# Refining a nanobody against an MpsC domain protein

The starting design is a nanobody (VHH) of 120 residues, modelled against a largely helical surface of the Na+-translocating membrane potential-generating system MpsC domain-containing protein from Bacillales. All structures and binding effects here come from computation, and none has been measured.

Target sequence: MTRIVHTFNNLVRDVRKKHVGKGPDQITTRFVGSWAVCEMKGNMTSVEKFAIRNDEGKRIVRELRTTFVKEIYKESQIRSEIENVVDAKLITLFCDFDVELDIAVTVYVFDRPLGLDGDT

Starting nanobody: QVQLQESGGGLVQPGGSLRLSCAASGSDFILLIMGWYRQAPGKQREQVATIVGETVTNYADSVKGRFTISRDNAKNTVYLQMNSLKPEDTAVYYCNALVLLRGLRMKESWGQGTQVTVSS

Folding the sequences together gives this model.
Amino acid sequence: MTRIVHTFNNLVRDVRKKHVGKGPDQITTRFVGSWAVCEMKGNMTSVEKFAIRNDEGKRIVRELRTTFVKEIYKESQIRSEIENVVDAKLITLFCDFDVELDIAVTVYVFDRPLGLDGDT
Amino acid sequence: QVQLQESGGGLVQPGGSLRLSCAASGSDFILLIMGWYRQAPGKQREQVATIVGETVTNYADSVKGRFTISRDNAKNTVYLQMNSLKPEDTAVYYCNALVLLRGLRMKESWGQGTQVTVSS
């Protein structure tokens, strides 16, 4: 794998650990054109795992996690760090969280093709 | 930082009641999820109750109908009302929380525990 994928994953993990107190157990990133598609597994804290035993709890935890990720990347220092890794400006991101499988997906959208396609 | 402090434990006869309190203190925090766990001597720590936001609650099957979790946001305090207590409820009860801190940081915090003993 390239050092860029490794550096990107370490940054994403560190941001989550810093802001949530726990990083994901597994992280996988693919670069597709101007996108970085990041899948994260094993994200949830003990209290969240208990909270999702009912449907309303599942909804609230999903909203907390997805809203929180979007708010984190509004911080200029964090945006600059991820932009420096791929040498491009972050336009936006999309994210979702499957609380039952404990899988988070974030798609980072940059302002230019990254030249990292097909990187293994 | 946020600190959690439990109180209200003690010795009670079977069929009796106790109300546990967990007060959160610190600077610039919001309690997102609060919960109670317990640990009996020689047993694993087990989930008891969780409250998400102000109204979404979950309970362990062994305490449903007997225990009620609630919170008072003005006091940053979560309560566990324990009714119809049984010897099997004897344990150290721990408060925990998922806390939102300044700078968009979430942290899972734990109290030090309060002893509940149910004996004739």

Numbering runs sequentially along each chain and follows no antibody scheme. The binder's CDR1 rests on target V47, E48, A51 and L64, while CDR2 covers the stretch from F50 to I60. CDR3 runs alongside target K18 to G21, pairing backbone with backbone, and also reaches T45 to E48, F68 and E71. Framework residues Y37 and Q47 add contacts with target S46 and F50, respectively.

Each variant is built on the best design so far, called the current lead, and compared with it. All mutations are in the binder.

## 1. T50Y

T50, in CDR2, packs against target F50. Once the T50Y variant is adopted, the binder is predicted to bind more loosely.

The model cannot place this variant with confidence. Tyrosine is much larger than threonine and may not fit among its present neighbours. The starting design remains the current lead.

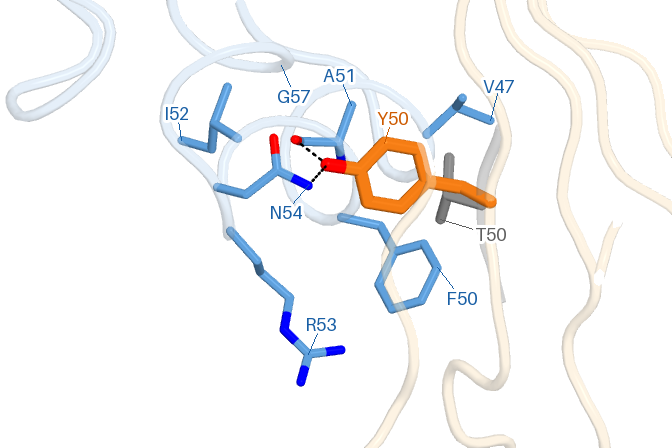
T50Y near target V47, F50, A51 and N54, with the old side chain in gray, the new one in orange and target residues in blue. Here and below, any dashes link polar atoms that lie close in one sampled model; the text follows the consensus of the predictions, so the two can differ.

## 2. L98M

L98, in CDR3, lies against target E48. One would expect the L98M variant to bind more weakly than the current lead.

No reliable binding mode emerges. Methionine is also hydrophobic, but its flexible, unbranched chain may fill this space less well. L98 stays.

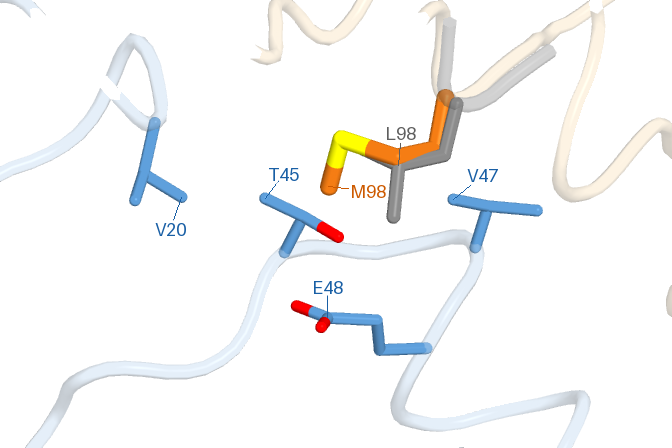
L98M with target V20, T45, V47 and E48.

## 3. N96S

N96, at the base of CDR3, touches target V47. The N96S variant is predicted to lose affinity.

Its position on the target is uncertain. The shorter serine might fall short of the valine or give the loop less support. N96 is retained.

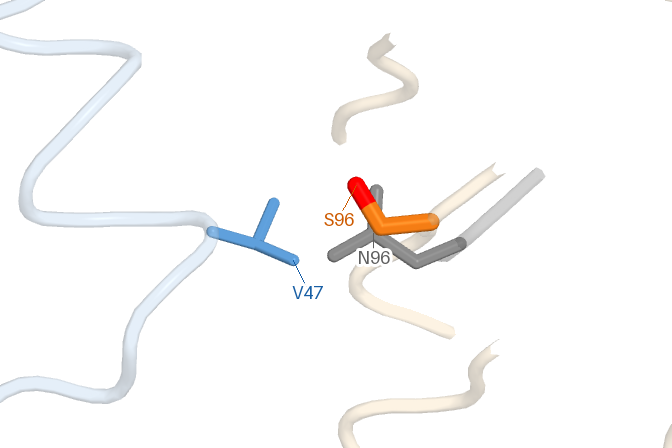
N96S beside target V47.

## 4. M106L

M106, in CDR3, forms backbone hydrogen bonds with target H19 and G21, and its side chain packs on V20 and F68. Swap in M106L and the model predicts a weaker binder.

The complex is poorly defined. Leucine offers the same backbone groups, so the likelier cause is a shorter, branched side chain that fits less well between target V20 and F68. The mutation is dropped.

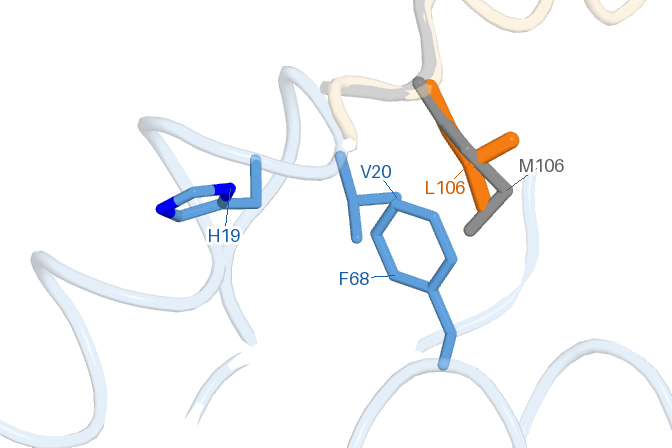
M106L among target H19, V20 and F68.

## 5. V52K/Y59V/R105T

In CDR2, V52 packs on target A51 and I60, and Y59 grazes F50 and R53. In CDR3, R105 leans on target K18 and H19 and hydrogen-bonds to the K18 backbone. Predicted binding under V52K/Y59V/R105T is impaired.

There is no dependable structure to inspect. A lysine on a hydrophobic patch could be costly, as could losing the arginine's reach, but the effects cannot be separated. None of these mutations is kept.

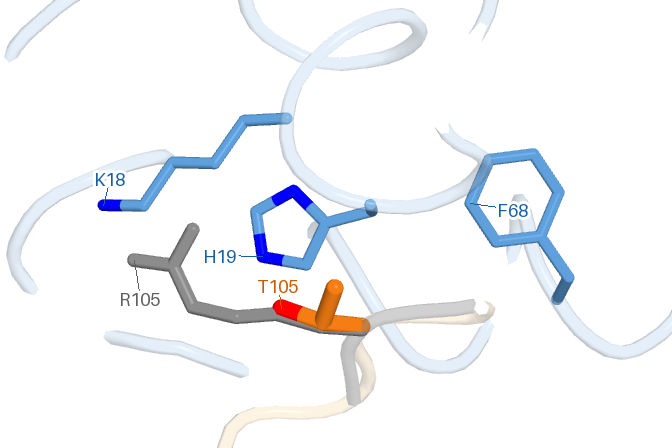
R105T with target K18, H19 and F68.

## 6. L32Q

L32, in CDR1, contacts target L64. With L32Q in place, computed binding is weaker than for the current lead.

The variant finds no convincing placement. Glutamine's polar amide is probably a poor partner for a leucine, which offers it no side-chain hydrogen bonds. The current lead is unchanged.

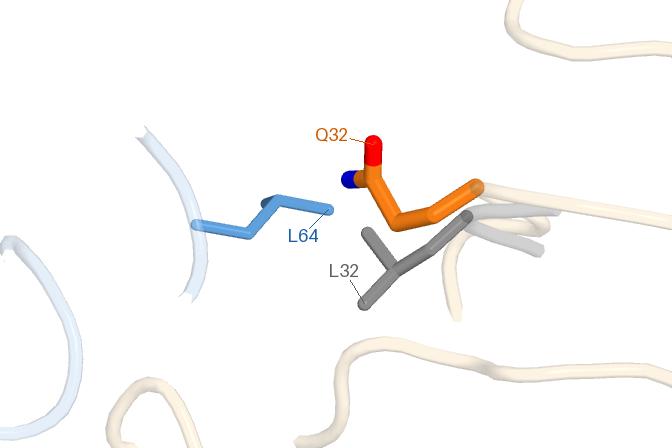
L32Q next to target L64.

## 7. L32F

The same leucine, resting on target L64, now becomes phenylalanine. Once the L32F variant is adopted, the binder is predicted to bind more tightly.

F32 packs on both target I60 and L64. Elsewhere, binder L100 gains contact with target L64, while binder R105 loses its hydrogen bond to the target K18 backbone. The larger ring appears to cover this hydrophobic helix face more fully. This variant becomes the current lead.

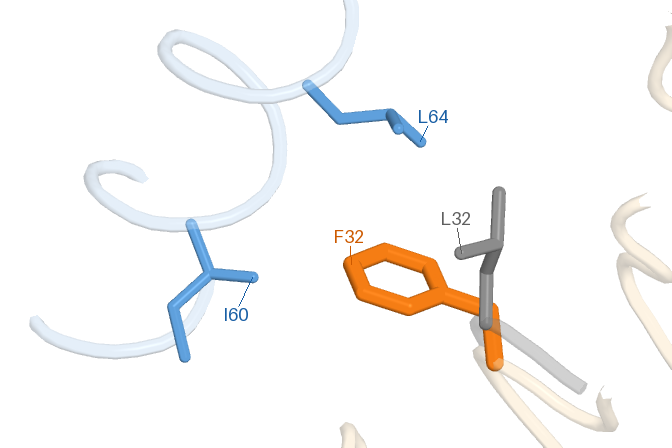
L32F with target I60 and L64.

## 8. L104T

In the current lead, CDR3 residue L104 packs on target E71 and hydrogen-bonds through its backbone to H19. One would expect the L104T variant to bind more tightly.

T104 keeps that bond and packs on target F68, E71 and I72. Its compact shape may let the loop settle closer to the helix, and its hydroxyl may suit the acidic surroundings. L104T joins L32F in the current lead.

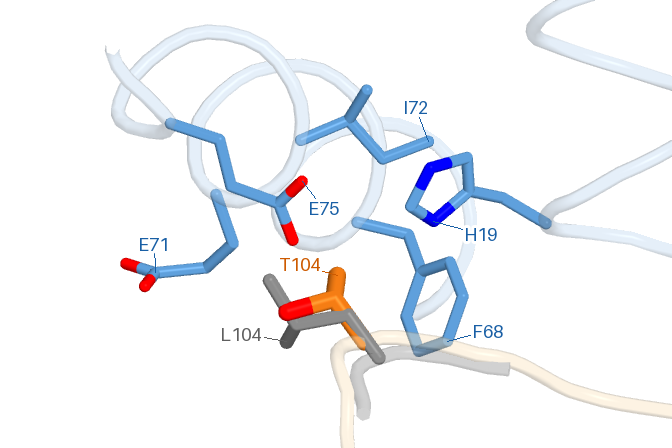
L104T near target H19, F68, E71, I72 and E75.

## 9. M106L

M106 now packs on target V20, L64 and F68, with its backbone bonded to that of H19. On this background, the M106L variant is predicted to lose a great deal of affinity.

Again the model settles on no clear arrangement. The repeated result suggests that methionine's length and flexibility matter here, beyond hydrophobicity alone. M106 stays.

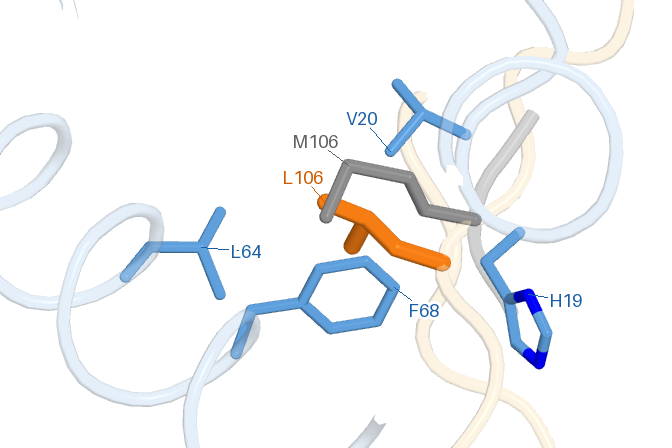
M106L with target H19, V20, L64 and F68.

## 10. K107R

K107, in CDR3, only brushes target V20. Swap in K107R and the binder ends up stronger in the prediction.

R107 hydrogen-bonds to the backbone of target K18 and H19 and packs on G21. Binder Q47 also gains a hydrogen bond to target R53. The charge is unchanged, so the benefit probably comes from arginine's broad guanidinium group, which can engage neighbouring carbonyls at the end of a helix. The current lead is now L32F/L104T/K107R.

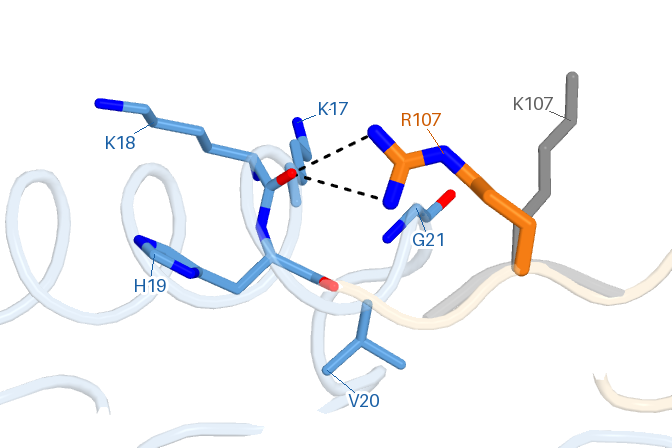
K107R beside target K17, K18, H19, V20 and G21.

## 11. T50Y

Binder T50 still packs on target F50 in the updated lead. Predicted binding under T50Y is severely impaired.

No trustworthy complex results. The changes in CDR1 and CDR3 have apparently not made tyrosine any easier to accommodate in CDR2. The current lead stands.

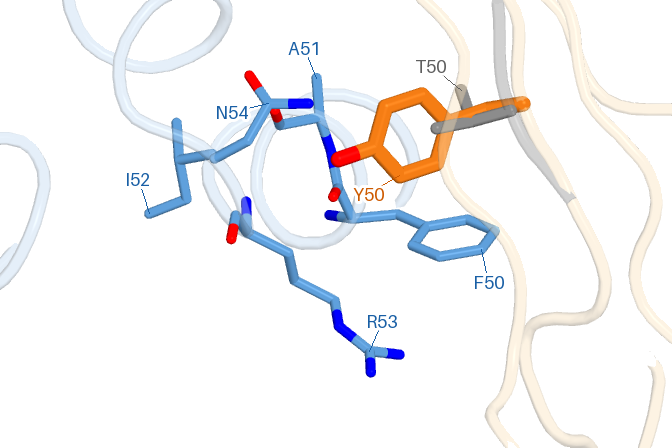
T50Y laid onto the earlier design's pose, near target F50, A51, R53 and N54.

## 12. T50Y/Y59F/N96Q

Binder T50 contacts target F50, binder Y59 skims target R53, and binder N96 rests on target V47. With T50Y/Y59F/N96Q in place, computed binding is far weaker than for the current lead.

How this variant would sit is unresolved. T50Y alone gives a large predicted loss, so this result says little about its companions, except that together they do not rescue it. The combination is discarded.

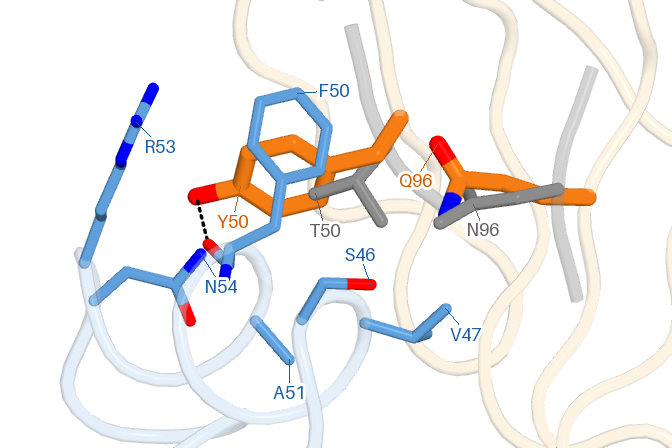
T50Y and N96Q with target S46, V47, F50 and A51.

## 13. F32M

F32 spans target I60 and L64. Once the F32M variant is adopted, the binder is predicted to bind more loosely.

M32 loses target I60 and scarcely reaches L64. Binder L100 shifts from target L64 to F68, and binder L98 loses contact with target V47. A new hydrogen bond from binder T104 to target E75 apparently does not compensate. Together with the glutamine result, this suggests that the site favors a broad, nonpolar side chain. F32 stays.

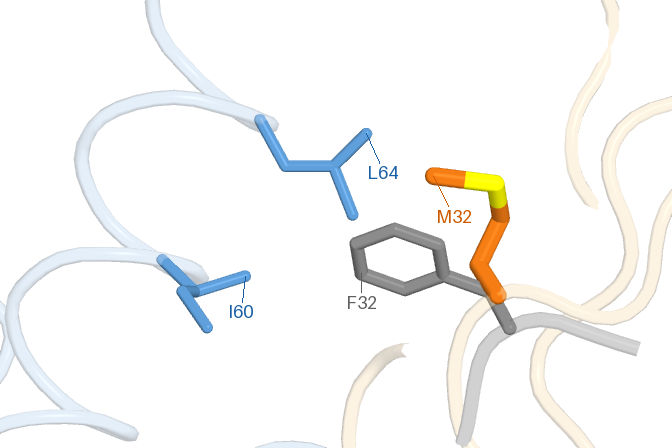
F32M with target I60 and L64.

## 14. Y59F

Y59, in CDR2, makes only glancing contact with target R53. One would expect the Y59F variant to bind about as tightly as the current lead.

F59 remains peripheral, lightly touching target F50 and R53. The tyrosine hydroxyl seems to contribute little. The current lead keeps Y59.

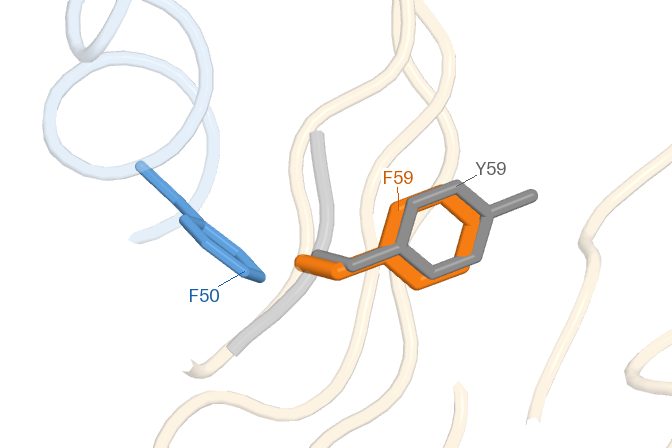
Y59F near target F50.

## 15. E108N

E108, in CDR3, packs on target T45, S46 and V47 and hydrogen-bonds to the backbone of S46 and V47. The E108N variant is predicted to lose affinity sharply.

The model gives it no assured position. Those target residues begin a helix, where exposed backbone NH groups welcome a carboxylate. Asparagine, shorter and neutral, probably cannot cap the helix as well. E108 is retained.

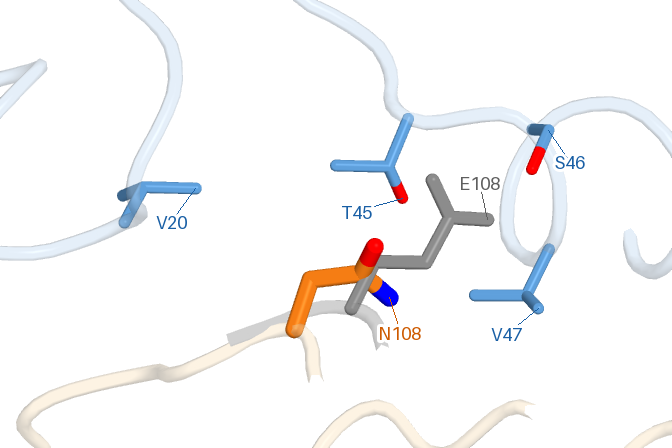
E108N with target V20, T45, S46 and V47.

## 16. R105S

R105 now packs only on target H19. Swap in R105S and the prediction is a weaker binder.

S105 makes just faint contact with target K18, H19 and F68, and binder L100 loses its packing on target L64. The long arginine may both cover the histidine and help position CDR3. R105 stays.

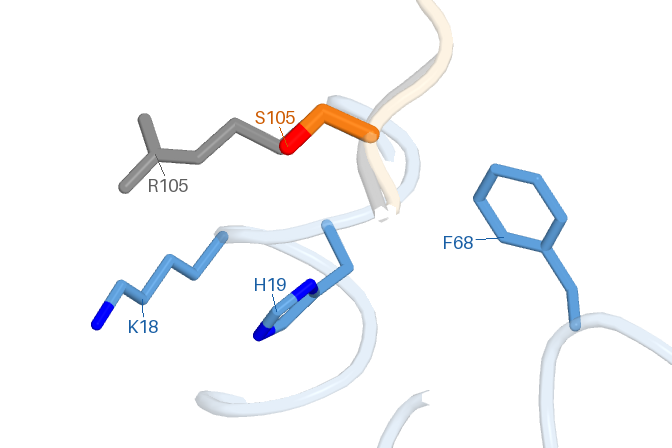
R105S near target K18, H19 and F68.

## 17. T50Y/N58V/Y59F

These mutations all lie in CDR2. T50 packs on target F50, N58 hydrogen-bonds to target N54 and the A51 backbone, and Y59 grazes target R53. Predicted binding under T50Y/N58V/Y59F is improved.

Y50 packs on target V47 and F50, V58 packs on target F50, A51 and R53, and F59 stays at the margin. Binder D61 gains a salt bridge with target R53, binder V56 reaches target I60, and binder Q47 hydrogen-bonds to the target S46 backbone. Binder Y37 loses its own bond to that backbone and its contact with target F50, and binder I33 leaves target A51.

Since T50Y alone is unfavorable and Y59F alone is neutral, one plausible reading is that valine at 58 lets the tyrosine fit, creating a hydrophobic cluster around target F50. N58V is never tested alone, however, so the credit belongs to the combination, which becomes the current lead.

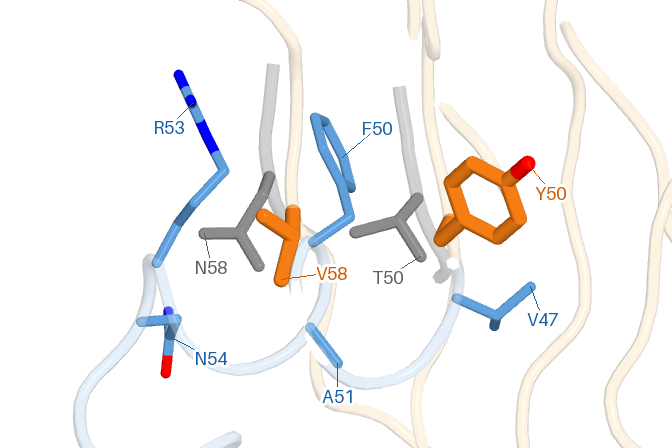
N58V and T50Y with target V47, F50, A51, R53 and N54.

## The resulting design

The best design overall is L32F/T50Y/N58V/Y59F/L104T/K107R. It is predicted to bind far better than the starting nanobody, and its interface is modelled with confidence.

Final nanobody: QVQLQESGGGLVQPGGSLRLSCAASGSDFILFIMGWYRQAPGKQREQVAYIVGETVTVFADSVKGRFTISRDNAKNTVYLQMNSLKPEDTAVYYCNALVLLRGTRMRESWGQGTQVTVSS

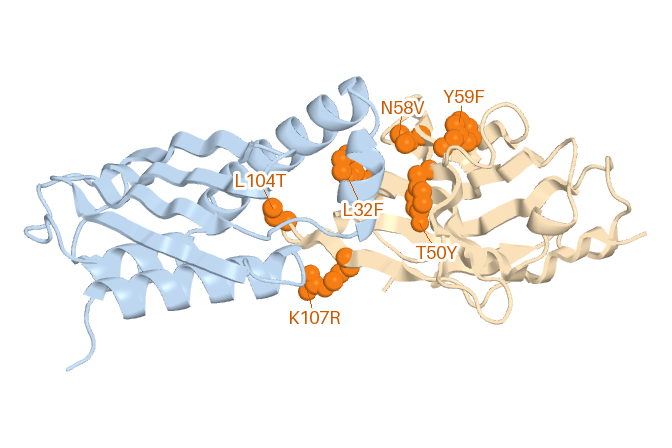
The final complex, with the target in pale blue, the binder in pale orange and the side chains that differ from the start as orange spheres.

## What this target wants from a binder

The predictions favor close hydrophobic coverage of target I60, L64 and F68. Phenylalanine serves best among the residues tried at binder position 32, and methionine is preferred to leucine at 106. Binder L100 and a compact threonine at 104 complete this face.

They also favor polar groups that meet exposed target backbone. Arginine at binder position 107 engages target K18 and H19, glutamate at 108 sits by target T45 and S46, and the CDR3 backbone bonds to target H19, with binder R105 packed alongside.

Around target V47, F50 and A51, the favored arrangement has binder Y50 and V58 together, flanked by hydrophobic I33 and V52 and by a salt bridge from binder D61 to target R53. Position 59 accepts tyrosine or phenylalanine.

The predictions argue against glutamine or methionine at 32, against shortening N96, R105 or E108, and against treating leucine and methionine as interchangeable at 98 or 106. Tyrosine at 50 is disfavored while N58 remains, so these CDR2 positions are best considered together.